The target is an SDR family NAD(P)-dependent oxidoreductase from Streptomyces mirabilis.

Target sequence: MLLSQAFTPGMRERRFGRIVLITSDTVWKPPSADLLGYITSKGALTAFGRTLTVALGKDGIAVTSVAPGLTRTRATAYQPDEAFVMAEATQALPRPLVPEDVAATVGFLASEAAEALTGQVLTVDGGSAAMRAQA

Starting minibinder: SLMEAARQAAPDNVFLVSFDIDDDDDDVTLTIEIYGPGDDGEDDVLVYYKEVDIKDLSDDEIMQIKLDVVLDFPDDIDGDFVFIIEI

Computed backbone of the complex, before any changes:
Amino acid sequence: MLLSQAFTPGMRERRFGRIVLITSDTVWKPPSADLLGYITSKGALTAFGRTLTVALGKDGIAVTSVAPGLTRTRATAYQPDEAFVMAEATQALPRPLVPEDVAATVGFLASEAAEALTGQVLTVDGGSAAMRAQA
Amino acid sequence: SLMEAARQAAPDNVFLVSFDIDDDDDDVTLTIEIYGPGDDGEDDVLVYYKEVDIKDLSDDEIMQIKLDVVLDFPDDIDGDFVFIIEI
Repeated sequence: MLLSQAFTPGMRERRFGRIVLITSDTVWKPPSADLLGYITSKGALTAFGRTLTVALGKDGIAVTSVAPGLTRTRATAYQPDEAFVMAEATQALPRPLVPEDVAATVGFLASEAAEALTGQVLTVDGGSAAMRAQA
Repeated sequence: SLMEAARQAAPDNVFLVSFDIDDDDDDVTLTIEIYGPGDDGEDDVLVYYKEVDIKDLSDDEIMQIKLDVVLDFPDDIDGDFVFIIEI
């Protein structure tokens, strides 16, 4: 494999694609058991992202996922304020999550700075998932 | 918006892929939409639309329908692209 393929990136000659997967509350409505629904939804997102990563990597397509915590959006507007307050209390960063938090991460993942990132899930949840893993 | 943030970072060929399930009394429908860039100053343009009756389909079959769309659509795009996919 010493084919001496020196890459000279003076010009963009090949396509580069990016896929950013976003969890939608309407897609992740779990069955009756909260824990089972949460685990099933995370499993399905992981499988979808992993399949795309493997299938598309050699075509120059990076695949990442964003897993937001409880964020005040149109899809979550039906929830009472107490649900958001309780969610904030489980976060390492003690502040509300807003749509701009997710949008900023998507902007980064779409950028050239993220070209080597693929197969990863970025949680944008103020650290809530990491806090639970250590409890 | 997610599209605006992506376009600021990667201005060419940003697409939003939407999978939506509507569960009515007698029907369960998967709607698949892909929006792409419009002309300068214009709204995003619907470039793909499909409705699928999924009432009797398993979760695996529904997942495969979504995968088929996402795997096939990039073949029609020239140049760099960004897909934002809501799952």

Every structure and binding effect described here was computed rather than measured.

## Candidate 1: P11W

P11W put a large aromatic side chain in a binder loop, replacing a proline that had no stable contact with the target. Predicted affinity decreased, so the starting design remained the baseline, the best design so far. W11 found no partner either, while the binder shifted and its E86 met target I22. The proline's rigidity may have helped shape the loop.

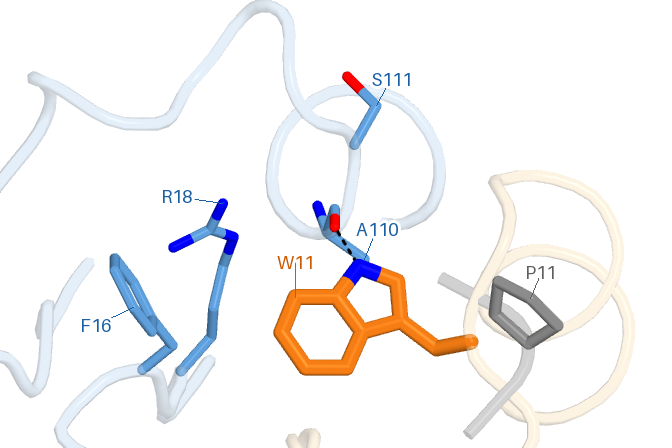
P11W, with the old side chain in gray, the new one in orange, and target F16, R18, A110 and S111 in blue. The close-ups each come from a single predicted structure, whose polar contacts are dashed; some don't hold up in repeat predictions, and the text doesn't count them.

## Candidate 2: L2N, F15Y, P74V

In the binder's first helix, L2 rested against target V102. F15, in the first strand, had no lasting target contact, and P74, in the second helix, hydrogen-bonded through its backbone to target R15. Together the mutations increased predicted affinity, and all three entered the baseline.

N2 lay against target I22, D25 and P68, with hydrogen bonds to the T23 backbone and, from its own backbone, to D25. Y15 stayed out of the interface, and V74 grazed target I19 and I61. Binder A5 also gained contact with target V102, and binder F19 and I85 with target F48. The new polar contacts are a tempting explanation, but no single mutation can be credited.

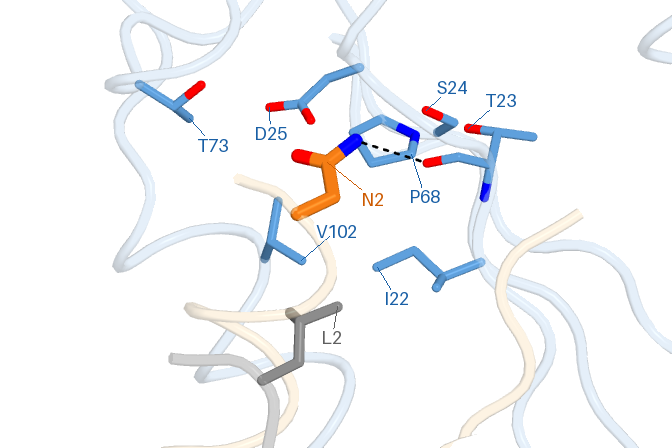
L2N beside target I22, T23, D25, P68 and V102, with the old binder laid onto the new pose.

## Candidate 3: L67V, I84L, I85Q

Binder L67, in the second helix, covered target F48, T51 and L52. In the fourth strand, I84 brushed target V20, I22 and V106, while I85 touched target I19, L21 and F48 and paired its backbone with V20 and I22. Predicted affinity fell sharply, and the binder could no longer be placed reliably. Shortening L67 and putting a polar glutamine in the same hydrophobic patch plausibly disrupted it, though the effects were not separated.

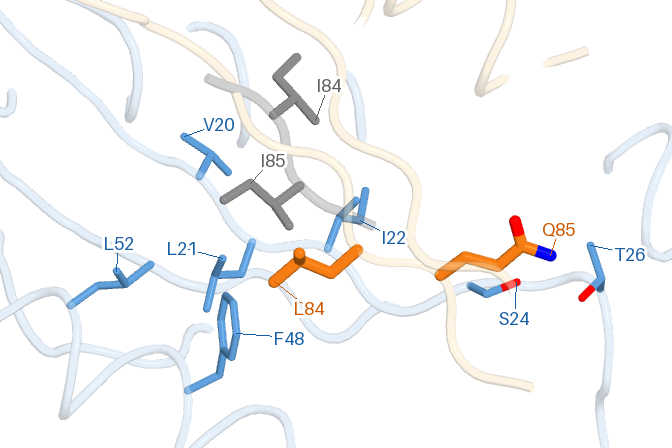
I85Q and I84L laid onto the earlier design's pose, with target V20, L21, I22, F48 and L52.

## Candidate 4: N2P, I77D, F81V

Binder N2 carried the hydrogen bonds to target T23 and D25, and loop residue I77 had no steady partner. F81, in the fourth strand, paired with the backbone of target F16 and R18 and lay against G17 and I61. The result was a large decrease in predicted affinity.

The binder docked differently, with P2 disengaged, D77 skimming target A75 and V81 just reaching target I22 and L45. Any of the mutations could have contributed, since they removed hydrogen-bond donors, added a charge and took away an aromatic ring.

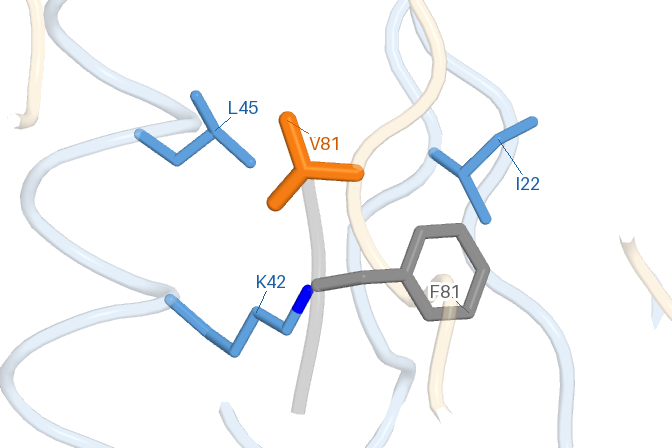
F81V with target I22, K42 and L45, the old binder superimposed on the new pose.

## Candidate 5: F83Y

F83Y added a hydroxyl to a fourth-strand residue that touched target I19 and formed backbone hydrogen bonds with R18 and V20. Predicted affinity dropped steeply. Y83 kept those contacts, but binder N2 lost its bond to target T23, and binder A5 and F19 left target V102 and F48, respectively. The hydroxyl may have been hard to accommodate in nonpolar surroundings, where burying it without a partner is costly.

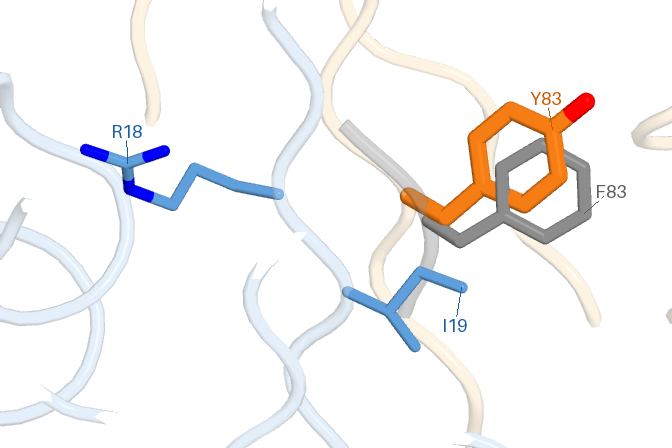
F83Y next to target R18 and I19.

## Candidate 6: N2M

N2M placed a flexible, nonpolar side chain where the binder's asparagine met target I22, T23, D25 and P68. Predicted affinity was essentially unchanged, and the baseline kept N2. M2 touched target D25, P68, T71 and V102 without the hydrogen bonds, suggesting that packing could substitute for them here.

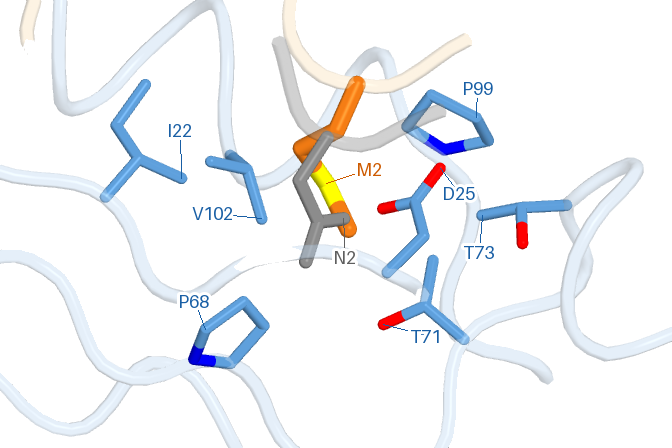
N2M among target I22, D25, P68, T71 and V102.

## Candidate 7: D80M

Binder D80, in the loop before the fourth strand, leaned on target F16. With methionine there, predicted affinity decreased greatly, and no dependable binding arrangement emerged. The F16 contact alone hardly explains this. Aspartate often stabilizes turns, so it may have helped position the strand.

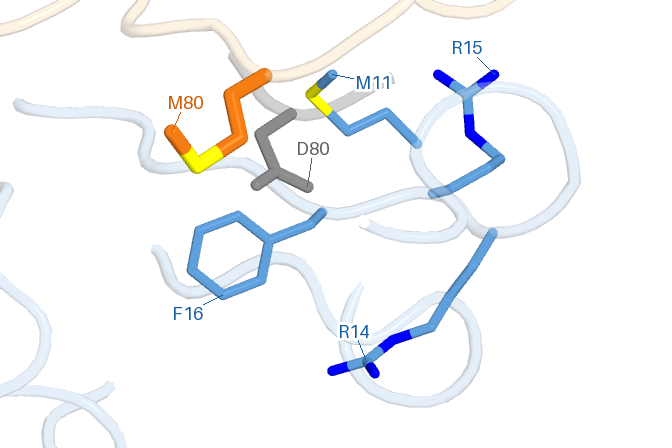
D80M with target M11, R14, R15 and F16.

## Candidate 8: N2M, A5I, F81Y

This candidate combined N2M, at the site facing target T23 and D25, with mutations of binder A5, which touched target P99 and V102, and binder F81, which lay on target G17 and I61. Predicted affinity stayed about level, so none was kept.

M2 contacted target P68 and V102, and I5 additionally reached target A103. Y81 kept its backbone pairing with target R18 but lost F16, G17 and I61. Gains along the helix may have offset losses along the strand.

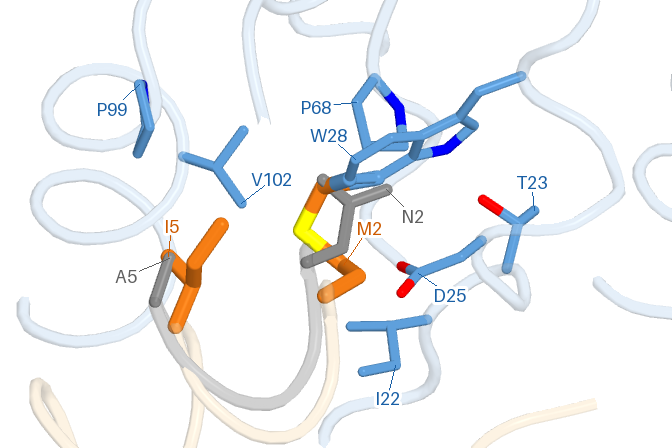
N2M and A5I near target D25, P68, P99 and V102.

## Candidate 9: I77S

I77S introduced a small polar side chain at a binder loop position with no persistent target contact in the baseline. A large loss of predicted affinity followed, and the binder's placement became uncertain. Interface contacts do not account for this. Perhaps the isoleucine supported the binder's own fold ahead of the fourth strand.

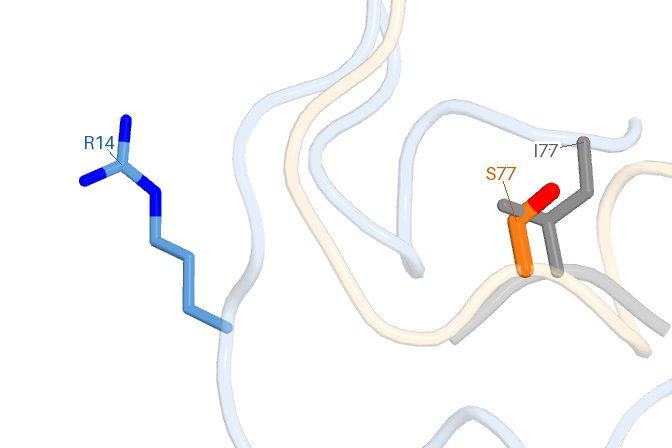
I77S and target R14.

## Candidate 10: K66I, D78N, I87S

Binder K66, in the second helix, lay against target F48, and loop residue D78 had no regular partner. The terminal I87 touched target L45 and F48 and paired with the backbone of I22 and S24. These mutations lowered predicted affinity substantially.

I66 still met target F48 and N78 remained free, but S87 lost the backbone pairing and hydrophobic contacts. The binder shifted, and its N2 lost its hydrogen bonds. A loosened strand end is a likely cause, although I87S was not tested alone.

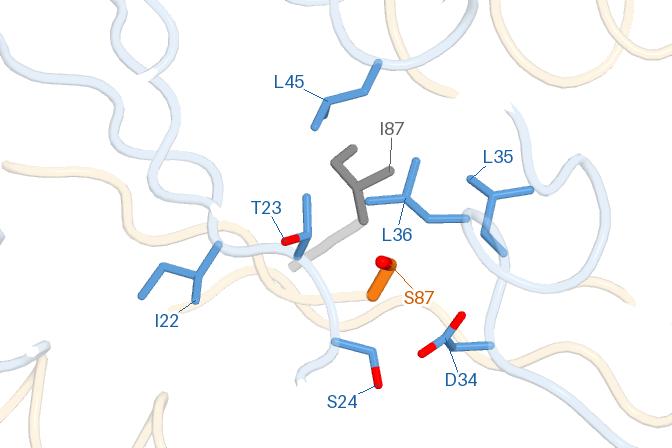
I87S with target I22, T23, S24, L36 and L45.

## Candidate 11: D78H

D78H changed only the binder's loop aspartate, which had no consistent target contact. Predicted affinity hardly moved, and the baseline stood. H78 did not engage the target either, so the negative charge seemed dispensable.

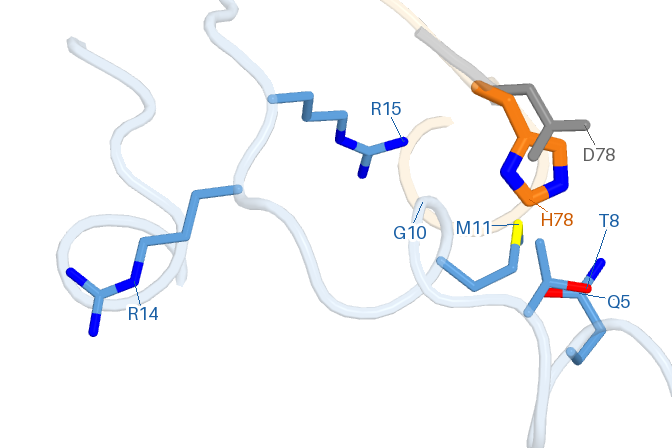
D78H with target M11, R14 and R15.

## Candidate 12: A5G, A6E, F83H

In the binder's first helix, A5 touched target P99 and V102, and A6 touched target V106. Binder F83 sat against target I19. Predicted affinity decreased by a wide margin.

The binder shifted, and neither G5 nor E6 held a contact, whereas H83 preserved the strand pairing and the I19 contact. Glycine tends to destabilize helices, glutamate suits a valine surface poorly, and histidine is more polar than phenylalanine, so all three were suspects.

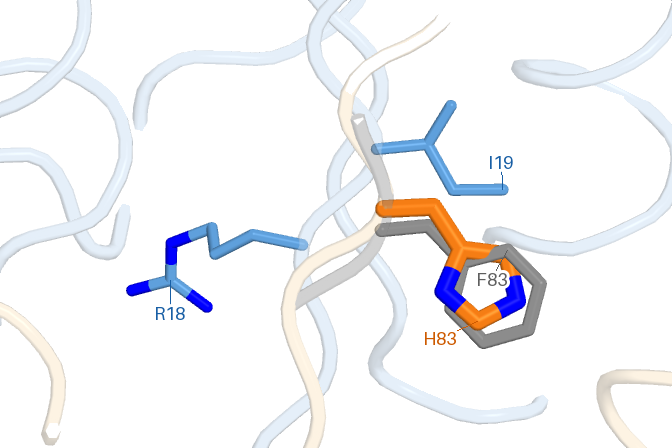
F83H beside target R18 and I19.

## Candidate 13: V70M, V74M, F83Y

Methionines replaced binder V70, which contacted target L52, and V74, which grazed target I19 and I61. F83Y again altered the residue facing target I19. Predicted affinity came out far below the baseline.

M70 retained target L52, M74 met I61 and made a backbone hydrogen bond to R15, and Y83 kept its contacts. Binder N2 lost its hold on target I22 and T23. Since F83Y alone had caused a large decrease, the methionines need not have been harmful, but they did not rescue it.

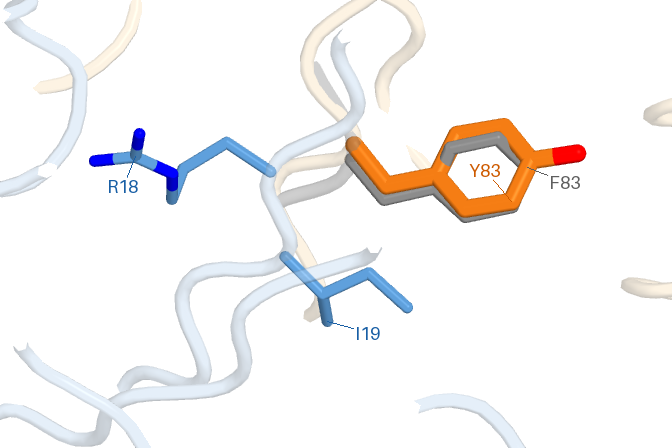
The F83Y mutation of this candidate, with target R18 and I19.

## Candidate 14: I87F

I87F enlarged the binder's last residue, which sat against target L45 and F48. Predicted affinity increased, and this became the baseline. F87 preserved those contacts and the backbone bonds to target I22 and S24, and also reached A44. The ring probably covered this hydrophobic helix surface more fully, consistent with the lost packing seen for serine.

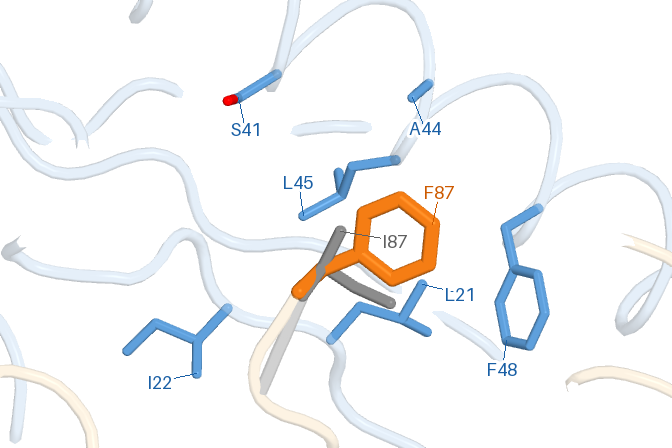
I87F among target L21, I22, A44, L45 and F48.

## Candidate 15: E4S, I77V, I84F

In the updated baseline, binder E4 in the first helix lightly touched target R74, the I77 backbone bonded to target R15, and I84 brushed target V20, I22 and V106. The combination caused a steep decrease in predicted affinity.

F84 settled against target V20, V106 and A110, but S4 and V77 had no stable contacts, and binder N2 lost its hydrogen bonds. The ring may have crowded the first helix, or the shorter V77 may have weakened the loop. Extra local packing did not ensure a better interface.

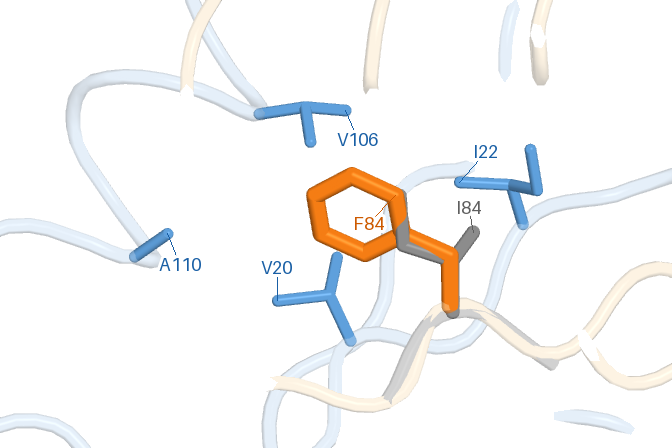
I84F with target V20, I22, V106 and A110.

## Candidate 16: F83I

F83I exchanged the binder's aromatic ring beside target I19 for a branched aliphatic side chain. Predicted affinity rose, and the mutation joined the baseline. I83 still touched target I19 and paired with R18 and V20, so the contacts do not explain the gain. Isoleucine favors strands and is entirely nonpolar, which would fit both this result and the decreases in candidates carrying tyrosine or histidine.

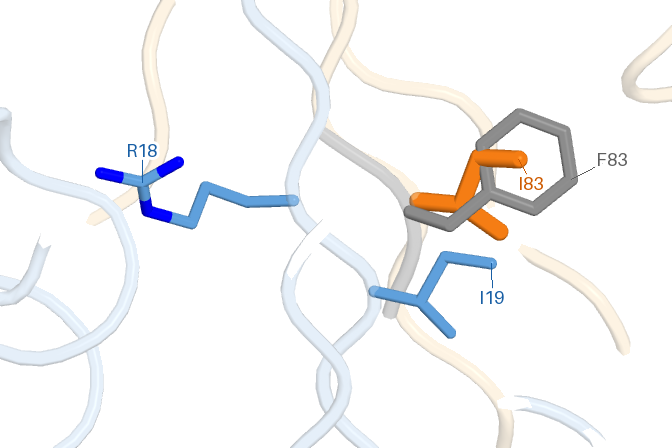
F83I alongside target R18 and I19.

## Candidate 17: S1G

S1G removed the side chain of the binder's first residue, whose backbone hydrogen-bonded to target T73. Predicted affinity decreased, so serine stayed. G1 lost the bond and only skimmed target D25, T73 and A75, possibly because glycine left the terminus too mobile.

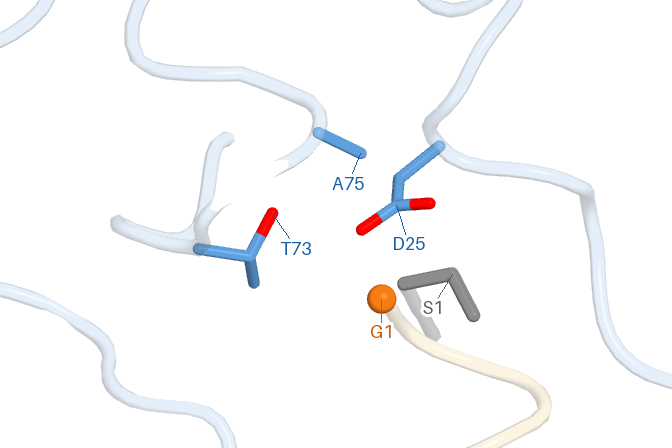
S1G near target D25, T73 and A75.

## The best design and what the predictions favored

Candidate 16 was best overall, carrying L2N, F15Y, P74V, F83I and I87F. Its predicted affinity was far above that of the starting design, and its interface was modelled with confidence.

Final sequence: SNMEAARQAAPDNVYLVSFDIDDDDDDVTLTIEIYGPGDDGEDDVLVYYKEVDIKDLSDDEIMQIKLDVVLDFVDDIDGDFVIIIEF

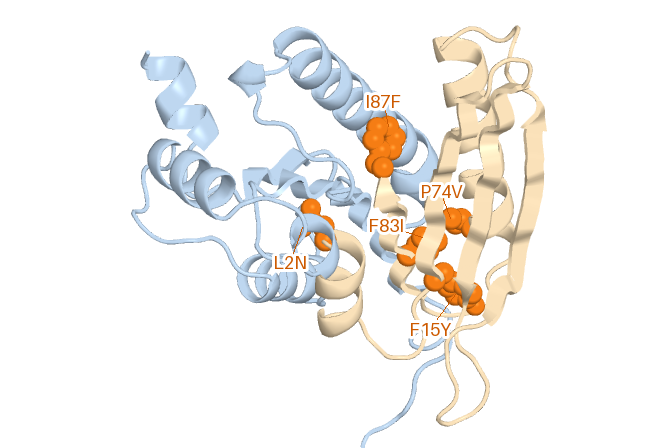
The whole final complex, with the target in pale blue, the binder in pale orange and side chains that differ from the start as orange spheres.

The predictions favored a binder strand that paired with the target backbone from F16 to S24 through positions 81, 83, 85 and 87. All four did best with hydrophobic side chains: phenylalanine at 81 against target G17 and I61, isoleucines at 83 and 85 along target I19 and L21, and phenylalanine at 87 against target A44, L45 and F48.

Two binder helices supported that strand. M63, K66, L67, V70 and L71 offered mostly nonpolar surface to the patch around target F48 and L52, while alanines 5, 6 and 9 fitted the target helix from P99 to V106. Binder S1 bonded to target T73, and E4 formed a salt bridge with target R74. Position 2 accepted asparagine or methionine, and position 78 aspartate or histidine.

The predictions argued against polar groups at binder position 83 and, on evidence from combined mutations only, at 85 and 87. They also disfavored glycine at position 1 and the replacements tried for loop residues P11, I77 and D80, which appeared to matter more than their sparse target contacts suggested.